Researcher: The target is a lipoprotein from Spirosoma, possibly just one domain of it: MMKQIVFAFVLIGLNSGCGGSRCELDAENYRARECAIKVEARDFTGKWFSITGRNVNKGGQVKYADLGSWYPLFEDHIDIGDTVVKRKNELVFYIHKKDTVLTFPFECEGQVIK

The starting binder is an antibody Fv: VH: QVQLVQSGAEVKKPGSSVKVSCKASGGTIKNHAISWVRQAPGQGLEWMGWILSLLGKTNYAQKFQGRVIITADESSNTAYMELNSLKSEDTAVYYCAKEGEVTSGSVEPDFEDDGEIWGQGTMVTVSS VL: DIVLTQTPLSLPVSLGDQASISCRSSQSVVQSNGKSLLHWYLQKPGQSPKLLIYKVSKRDSGVPDRFSGSGSGTDFTLKISRVEAEDLGVYFCSQDDKYPLTTFGAGTKLELK

Predicted starting complex, target first:
Amino acid sequence: MMKQIVFAFVLIGLNSGCGGSRCELDAENYRARECAIKVEARDFTGKWFSITGRNVNKGGQVKYADLGSWYPLFEDHIDIGDTVVKRKNELVFYIHKKDTVLTFPFECEGQVIK
Amino acid sequence: QVQLVQSGAEVKKPGSSVKVSCKASGGTIKNHAISWVRQAPGQGLEWMGWILSLLGKTNYAQKFQGRVIITADESSNTAYMELNSLKSEDTAVYYCAKEGEVTSGSVEPDFEDDGEIWGQGTMVTVSS
Amino acid sequence: DIVLTQTPLSLPVSLGDQASISCRSSQSVVQSNGKSLLHWYLQKPGQSPKLLIYKVSKRDSGVPDRFSGSGSGTDFTLKISRVEAEDLGVYFCSQDDKYPLTTFGAGTKLELK
């Protein structure tokens, strides 16, 4: 009896996405993404985030593009020549400037999401 | 240059389903977000949900959760919106919109992008 | 859910008039850095909506400079300095920050007197 109730609460909590946990859905999409780009071009027109440049790990021209409420928080800090890093399974962007590194965790509904 | 062409108008009975198609020409739906928005006669716009074709992931407005299914078929360059258990208040023009490119950062650049592009709309009438 | 309330719902004008359209949100749409994901669309008669202003004040490509957007927090305004015939139609504000993911206002019809 009690084990079923605890199990049901856990299942209900895990299934809260039916109730509209947008933050959990966004976080899963962001965790799947990765970026390690020395920026050569950027396009933040409209509702769009796009950076293009060299893959600092593998070389070659690559593009990171997406939509969402995360990117407006930090896109104005990105300049040509910066190295922008977002690691797979993490919810943080790093912007490597000449002398410093700026850090932007994912925020949703007033909370930093980990 | 990029165009979204939607399927033709439909007349449906309450309790039935409708599936509206949205075919891209002059561009691709691959690696793009496709949104669906409806407009009841004389009313404003109502966002229904979207699909991120790269990941096959969907996000639905809570109002439509459980009734709407949004899919994409990259081989036919067509997105679909299916709305089930139709009611008279579902009478509306249904629009698809192709939004910006969505990539994972390891994908070779796609230089085809004309910004936010909308289909012409599909009138769905639900009446007895 | 967040609600966007537009005023007026109908705005009769003469060509050459200045027009001002208000959008008020039921919740603040300001992010931690002070930005708002508040946009404006124009739907001309018989056409689908088109993006006009994004992120409060930025004009989309090809939008004339007679259009301007402003505001913060919960109160946002679209202004047209001199209305032209091609500006007639329905204007919608929208937001992409709060639940549900995208929300539209009810629209403001800009029409000739």

Residues are numbered sequentially along each chain. What does the site look like?

Modeller: Heavy-chain CDR-H3 lies against target W48 and the stretch from Q61 to L67, which includes K63. The light chain covers the target's F44 to K47 loop and its helix around P72 to D76. Acidic residues from both chains pair with target K47. All structures and changes in binding here are computed predictions, with no measurement to confirm them.

Researcher: Each step edits the baseline, the best design so far. What do heavy-chain P109Q and light-chain N33T do?

Modeller: Predicted binding is weaker. Heavy-chain P109 rests against target Q61 and V62, whereas glutamine finds no lasting contact. Light-chain T33 still touches target L73 but lacks asparagine's hydrogen bonds to the P72 and L73 backbone. Either loss could be responsible.

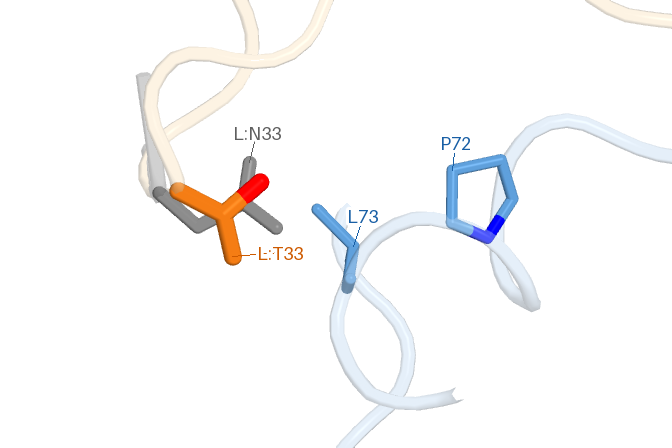
Light-chain N33T near target P72 and L73, with the old side chain gray, the new one orange and target residues blue. Throughout, dashed lines are the polar contacts of just the one model drawn; some don't hold up in repeat predictions, and the text doesn't count them.

Researcher: And heavy-chain D113Y with light-chain S32F?

Modeller: The pair comes out far behind in the prediction. Heavy-chain D113 sits against target W48, which the tyrosine only grazes. Light-chain F32 touches target E107 but has no hydroxyl to keep serine's hydrogen bond. Light-chain K35 also loses its salt bridge to target E75. Polar links give way to bulk, though neither edit can be singled out.

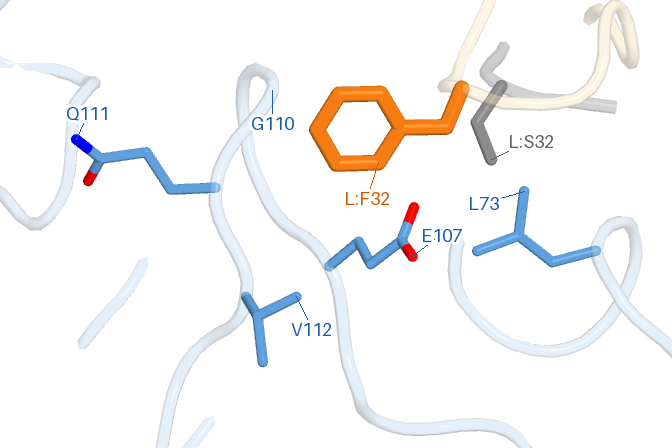
Light-chain S32F with target L73, E107 and G110 to V112.

Researcher: What about light-chain Q31Y alone?

Modeller: The predicted effect is negative. The ring lies against target S69, P72 and L73, but glutamine's hydrogen bond to the S69 backbone goes, as do hydrogen bonds from light-chain S32 and K35. The added contact apparently fails to make up for disturbing CDR-L1.

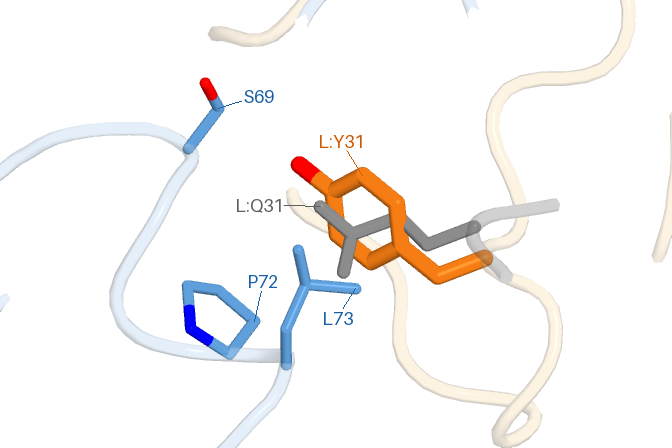
Light-chain Q31Y with target S69, P72 and L73.

Researcher: How do heavy-chain G105P and light-chain Y99L fare?

Modeller: They come out ahead in the prediction and join the baseline. Light-chain Y99 has no lasting contact, while leucine touches target G68 and makes a backbone hydrogen bond to R22. Heavy-chain P105 gives up glycine's glancing contacts, though it may stiffen CDR-H3. The pose shifts, and heavy-chain E99 replaces heavy-chain E116 as a salt-bridge partner of target K47. The credit can't be divided between the edits.

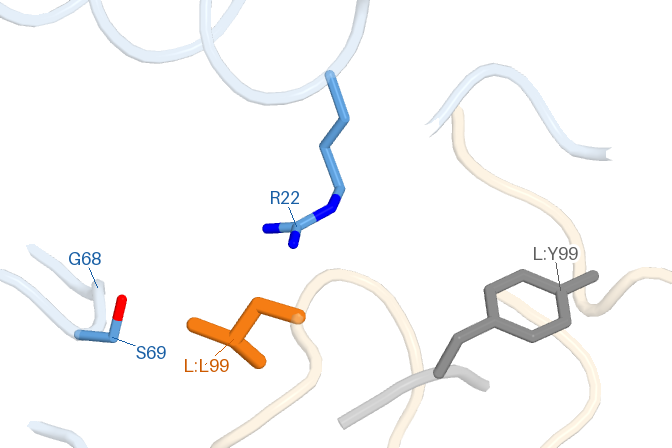
Light-chain Y99L with target R22, G68 and S69, the old binder overlaid on the new pose.

Researcher: What happens with light-chain S32D?

Modeller: Predicted binding is stronger, so this edit is carried forward too. Serine's hydrogen bond to target E107 gives way to contact with E109 and a hydrogen bond to its backbone. A carboxylate can accept a bond from a backbone NH even in an acidic stretch. Heavy-chain A33 and W50 also settle against target W48, with W50 reaching L67, so the benefit may be partly indirect.

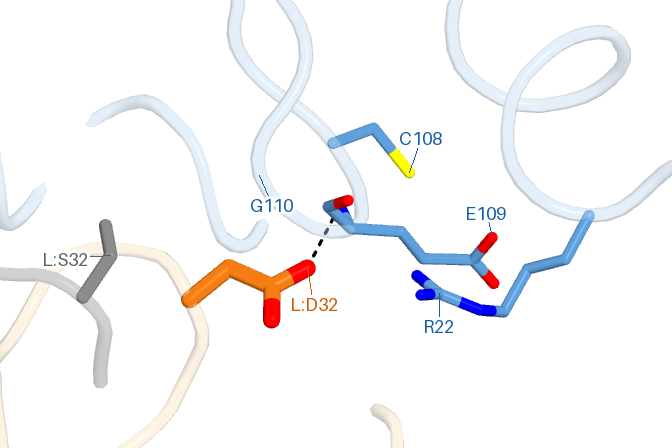
Light-chain S32D with target R22 and C108 to G110, the old binder overlaid on the new pose.

Researcher: How about heavy-chain E99V and D113M?

Modeller: The predicted effect is strongly negative. Heavy-chain E99 forms a salt bridge with target K47 and a hydrogen bond to W48, while valine merely touches W48. Heavy-chain D113 by now pairs with target K63, which methionine hardly reaches. Removing a countercharge from each lysine is the likely cost.

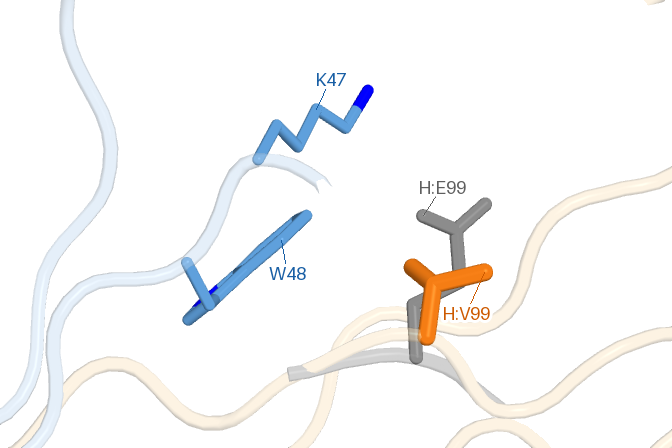
Heavy-chain E99V with target K47 and W48.

Researcher: And light-chain P100R?

Modeller: The prediction is essentially unchanged, and the baseline stays. Proline's backbone hydrogen bond to target K47 disappears, and arginine finds no stable partner. That bond seems dispensable, perhaps because K47 has several others.

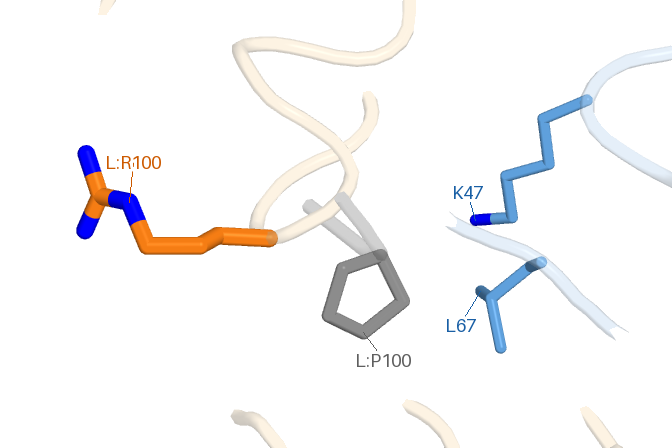
Light-chain P100R with target K47 and L67.

Researcher: What do heavy-chain L55R and light-chain N33V do?

Modeller: They come out about level in the prediction. Heavy-chain L55 has no lasting contact, and arginine there brings a like charge near target R33. Light-chain V33 loses asparagine's hydrogen bond to the target S69 backbone and its contact with L73. Both look unfavorable, so the contacts don't explain the tie.

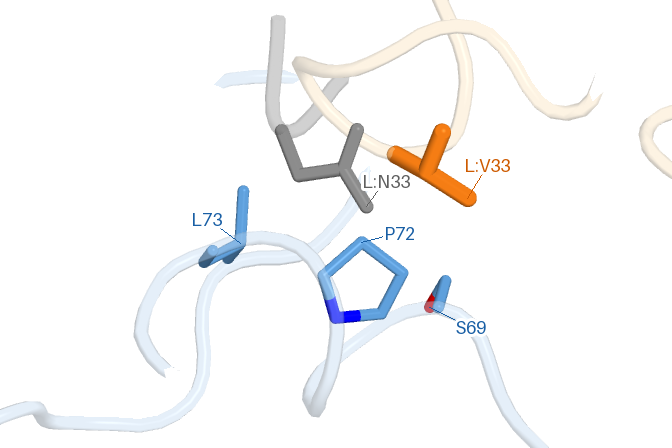
Light-chain N33V with target S69, P72 and L73.

Researcher: What about heavy-chain E99W?

Modeller: Predicted binding is much weaker. Tryptophan lies against target K47 but provides neither the salt bridge nor the hydrogen bond to W48. Heavy-chain D113 also loses its pairing with target K63. As with valine, a hydrophobic side chain seems a poor substitute for this acid, and here the edit stands alone.

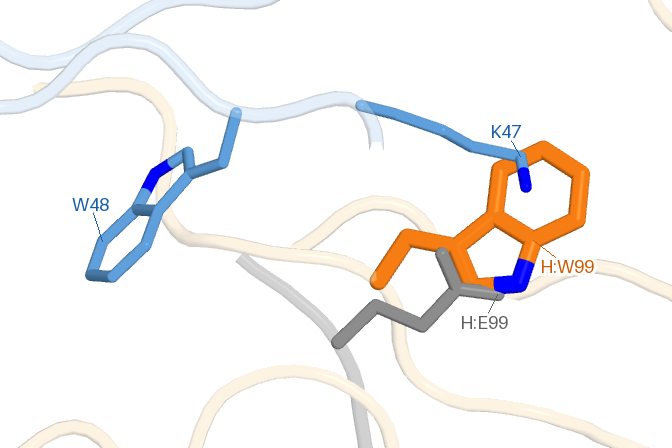
Heavy-chain E99W with target K47 and W48.

Researcher: How does light-chain D60R fare?

Modeller: The predicted effect is neutral. Aspartate only brushes target T45, and arginine makes fuller contact without any benefit. Tolerance of a charge reversal suggests a peripheral position.

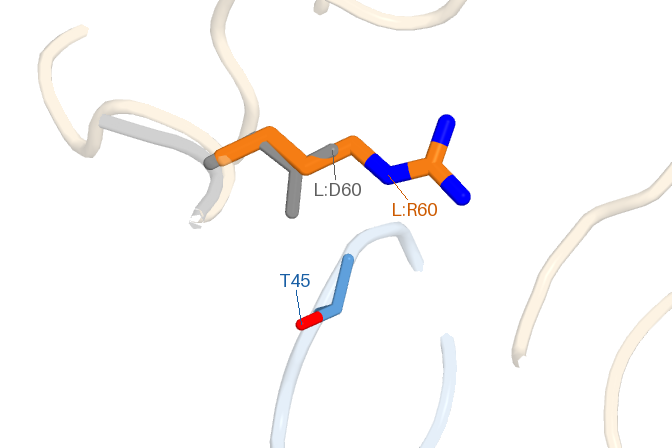
Light-chain D60R with target T45.

Researcher: And heavy-chain G56S with light-chain D60S?

Modeller: Predicted binding stays about the same. Heavy-chain position 56 has no lasting target contact with either residue, and light-chain S60 skims target T45 just as aspartate does.

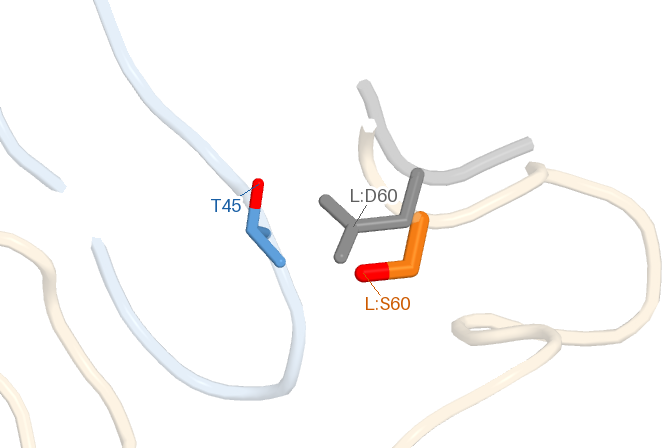
Light-chain D60S with target T45.

Researcher: What happens with heavy-chain F111P?

Modeller: It falls far behind in the prediction. In the baseline, the phenyl ring covers target T52, Q61, V62 and K63, while proline holds none of them. The pose shifts, and heavy-chain D110 and D113 lose their bonds to target K63. The ring probably anchors this part of CDR-H3, although proline may also distort the loop.

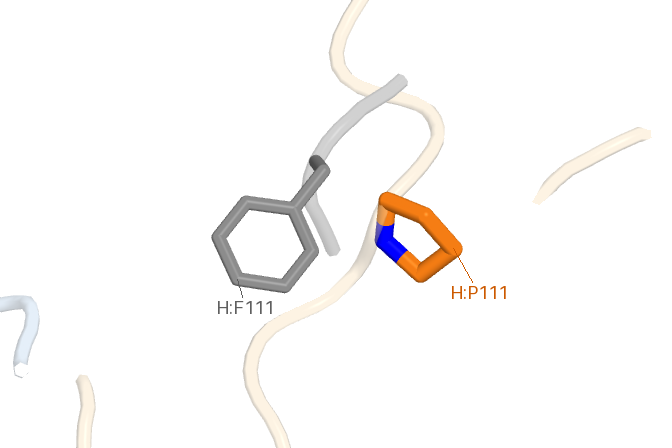
Heavy-chain F111P, with the old binder overlaid on the new pose and no target residue near enough to draw.

Researcher: How about heavy-chain L55S and T103S?

Modeller: The predicted effect is negative. Heavy-chain position 55 stays free of lasting contacts. Heavy-chain S103 keeps threonine's hydrogen bonds to target R33 and A65 but loses contact with K63, as does heavy-chain F111. Threonine's methyl group may help seat the loop, but the pair doesn't isolate that.

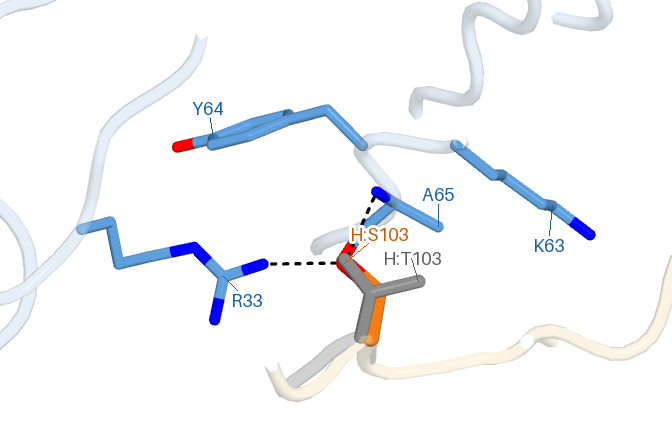
Heavy-chain T103S with target R33, K63, Y64 and A65.

Researcher: What do heavy-chain L55T and F111I do?

Modeller: Predicted binding is far weaker. Threonine, like leucine, makes no stable contact. Isoleucine loses the ring's whole patch from target T52 to K63, the pose shifts, and heavy-chain A33 and W50 leave target W48. Together with the proline result, this suggests that the broad, flat ring matters beyond simply being hydrophobic.

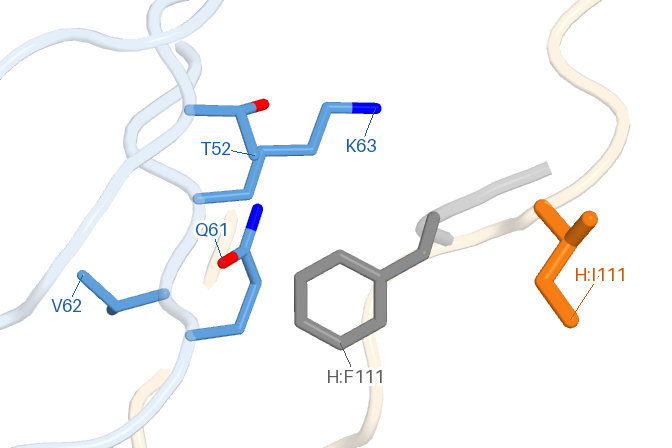
Heavy-chain F111I with target T52, Q61, V62 and K63.

Researcher: And light-chain D96E?

Modeller: It comes out far behind in the prediction. Both acids touch target K47 and form a salt bridge with it, so the local contacts don't explain the drop. However, heavy-chain A33 and W50 lose target W48, and W50 loses L67. The extra methylene may change how the target sits between the two chains.

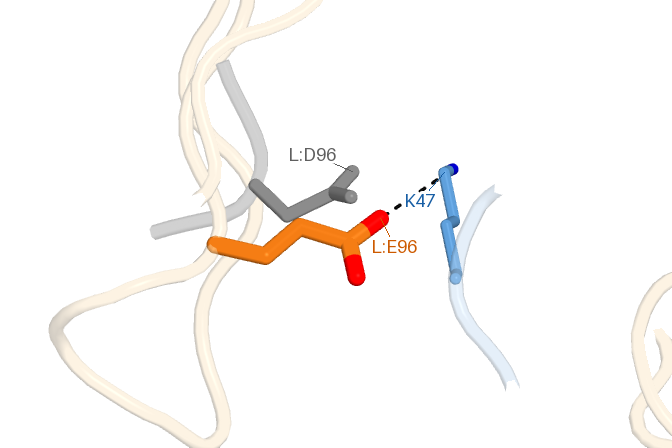
Light-chain D96E with target K47.

Researcher: What about light-chain K55H and T102D?

Modeller: Predicted binding is weaker. Light-chain H55 keeps the hydrogen bond to the target G46 backbone but lacks lysine's bond to F44 and salt bridge to E75, as might be expected of a shorter, mostly neutral side chain. Light-chain D102 loses threonine's hydrogen bond to target K47 and, despite its charge, forms no salt bridge. The pose shifts, and either edit could contribute.

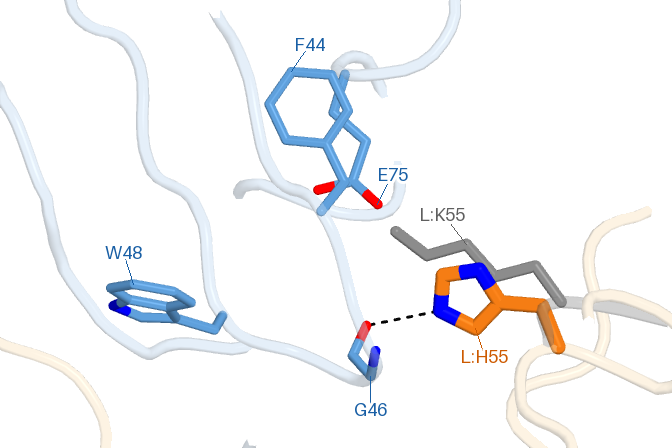
Light-chain K55H with target F44, G46, W48 and E75.

Researcher: How does heavy-chain G100I fare?

Modeller: The predicted effect is strongly negative. Glycine scarcely meets target W48, while isoleucine contacts W48, D66 and L67. Yet heavy-chain A33 and W50 lose their hold on that patch, and light-chain D32 ends up near the like charge of target E107. Glycine probably supplies room or a backbone shape that isoleucine cannot.

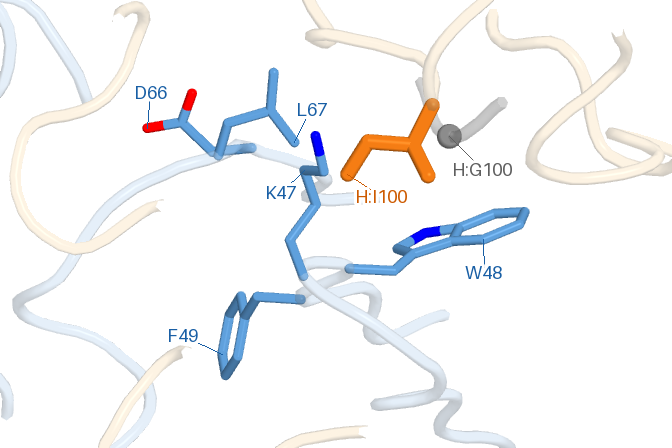
Heavy-chain G100I with target K47, W48, F49, D66 and L67.

Researcher: Which design is best overall?

Modeller: The one carrying heavy-chain G105P with light-chain Y99L and S32D. It comes out far ahead of the start in the prediction, with a confidently modelled interface.

Its sequence is: VH: QVQLVQSGAEVKKPGSSVKVSCKASGGTIKNHAISWVRQAPGQGLEWMGWILSLLGKTNYAQKFQGRVIITADESSNTAYMELNSLKSEDTAVYYCAKEGEVTSPSVEPDFEDDGEIWGQGTMVTVSS VL: DIVLTQTPLSLPVSLGDQASISCRSSQSVVQDNGKSLLHWYLQKPGQSPKLLIYKVSKRDSGVPDRFSGSGSGTDFTLKISRVEAEDLGVYFCSQDDKLPLTTFGAGTKLELK

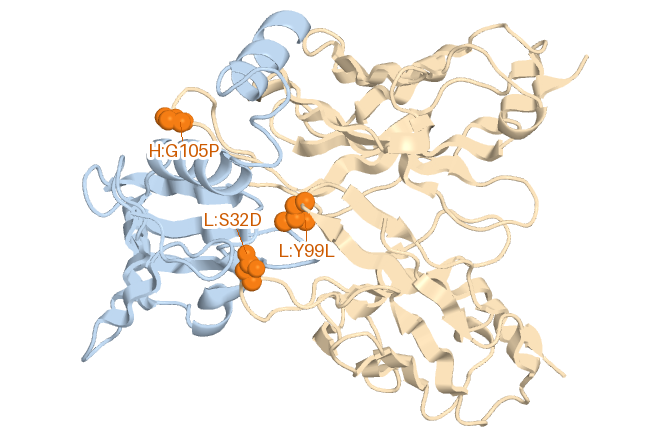
The whole final complex, with the target pale blue, the binder pale orange and side chains that differ from the start as orange spheres.

Researcher: So what does this target want from a binder?

Modeller: The predictions favor acidic partners for its two lysines. Target K47 pairs with heavy-chain E99 and light-chain D96, where the shorter acid is preferred. Target K63 pairs with heavy-chain E101 and D113, though neither is tested alone. Beside them, the favored design has an aromatic ring at heavy-chain 111, threonine at 103 bonding to target R33 and A65, and glycine at 100, with heavy-chain A33 and W50 against target W48.

On the light chain, the predictions favor aspartate at 32 for the target E109 backbone. With less certainty, they support glutamine at 31, lysine at 55 facing target E75, and leucine at 99 together with heavy-chain P105. Light-chain positions 60 and 100 and heavy-chain 56 tolerate the changes tried without gaining from them.

The things to avoid are hydrophobic replacements for the acids, loss of the heavy-chain F111 ring, and added bulk at heavy-chain 100 or light-chain 31 and 96, where even a new or preserved contact comes with weaker predicted binding.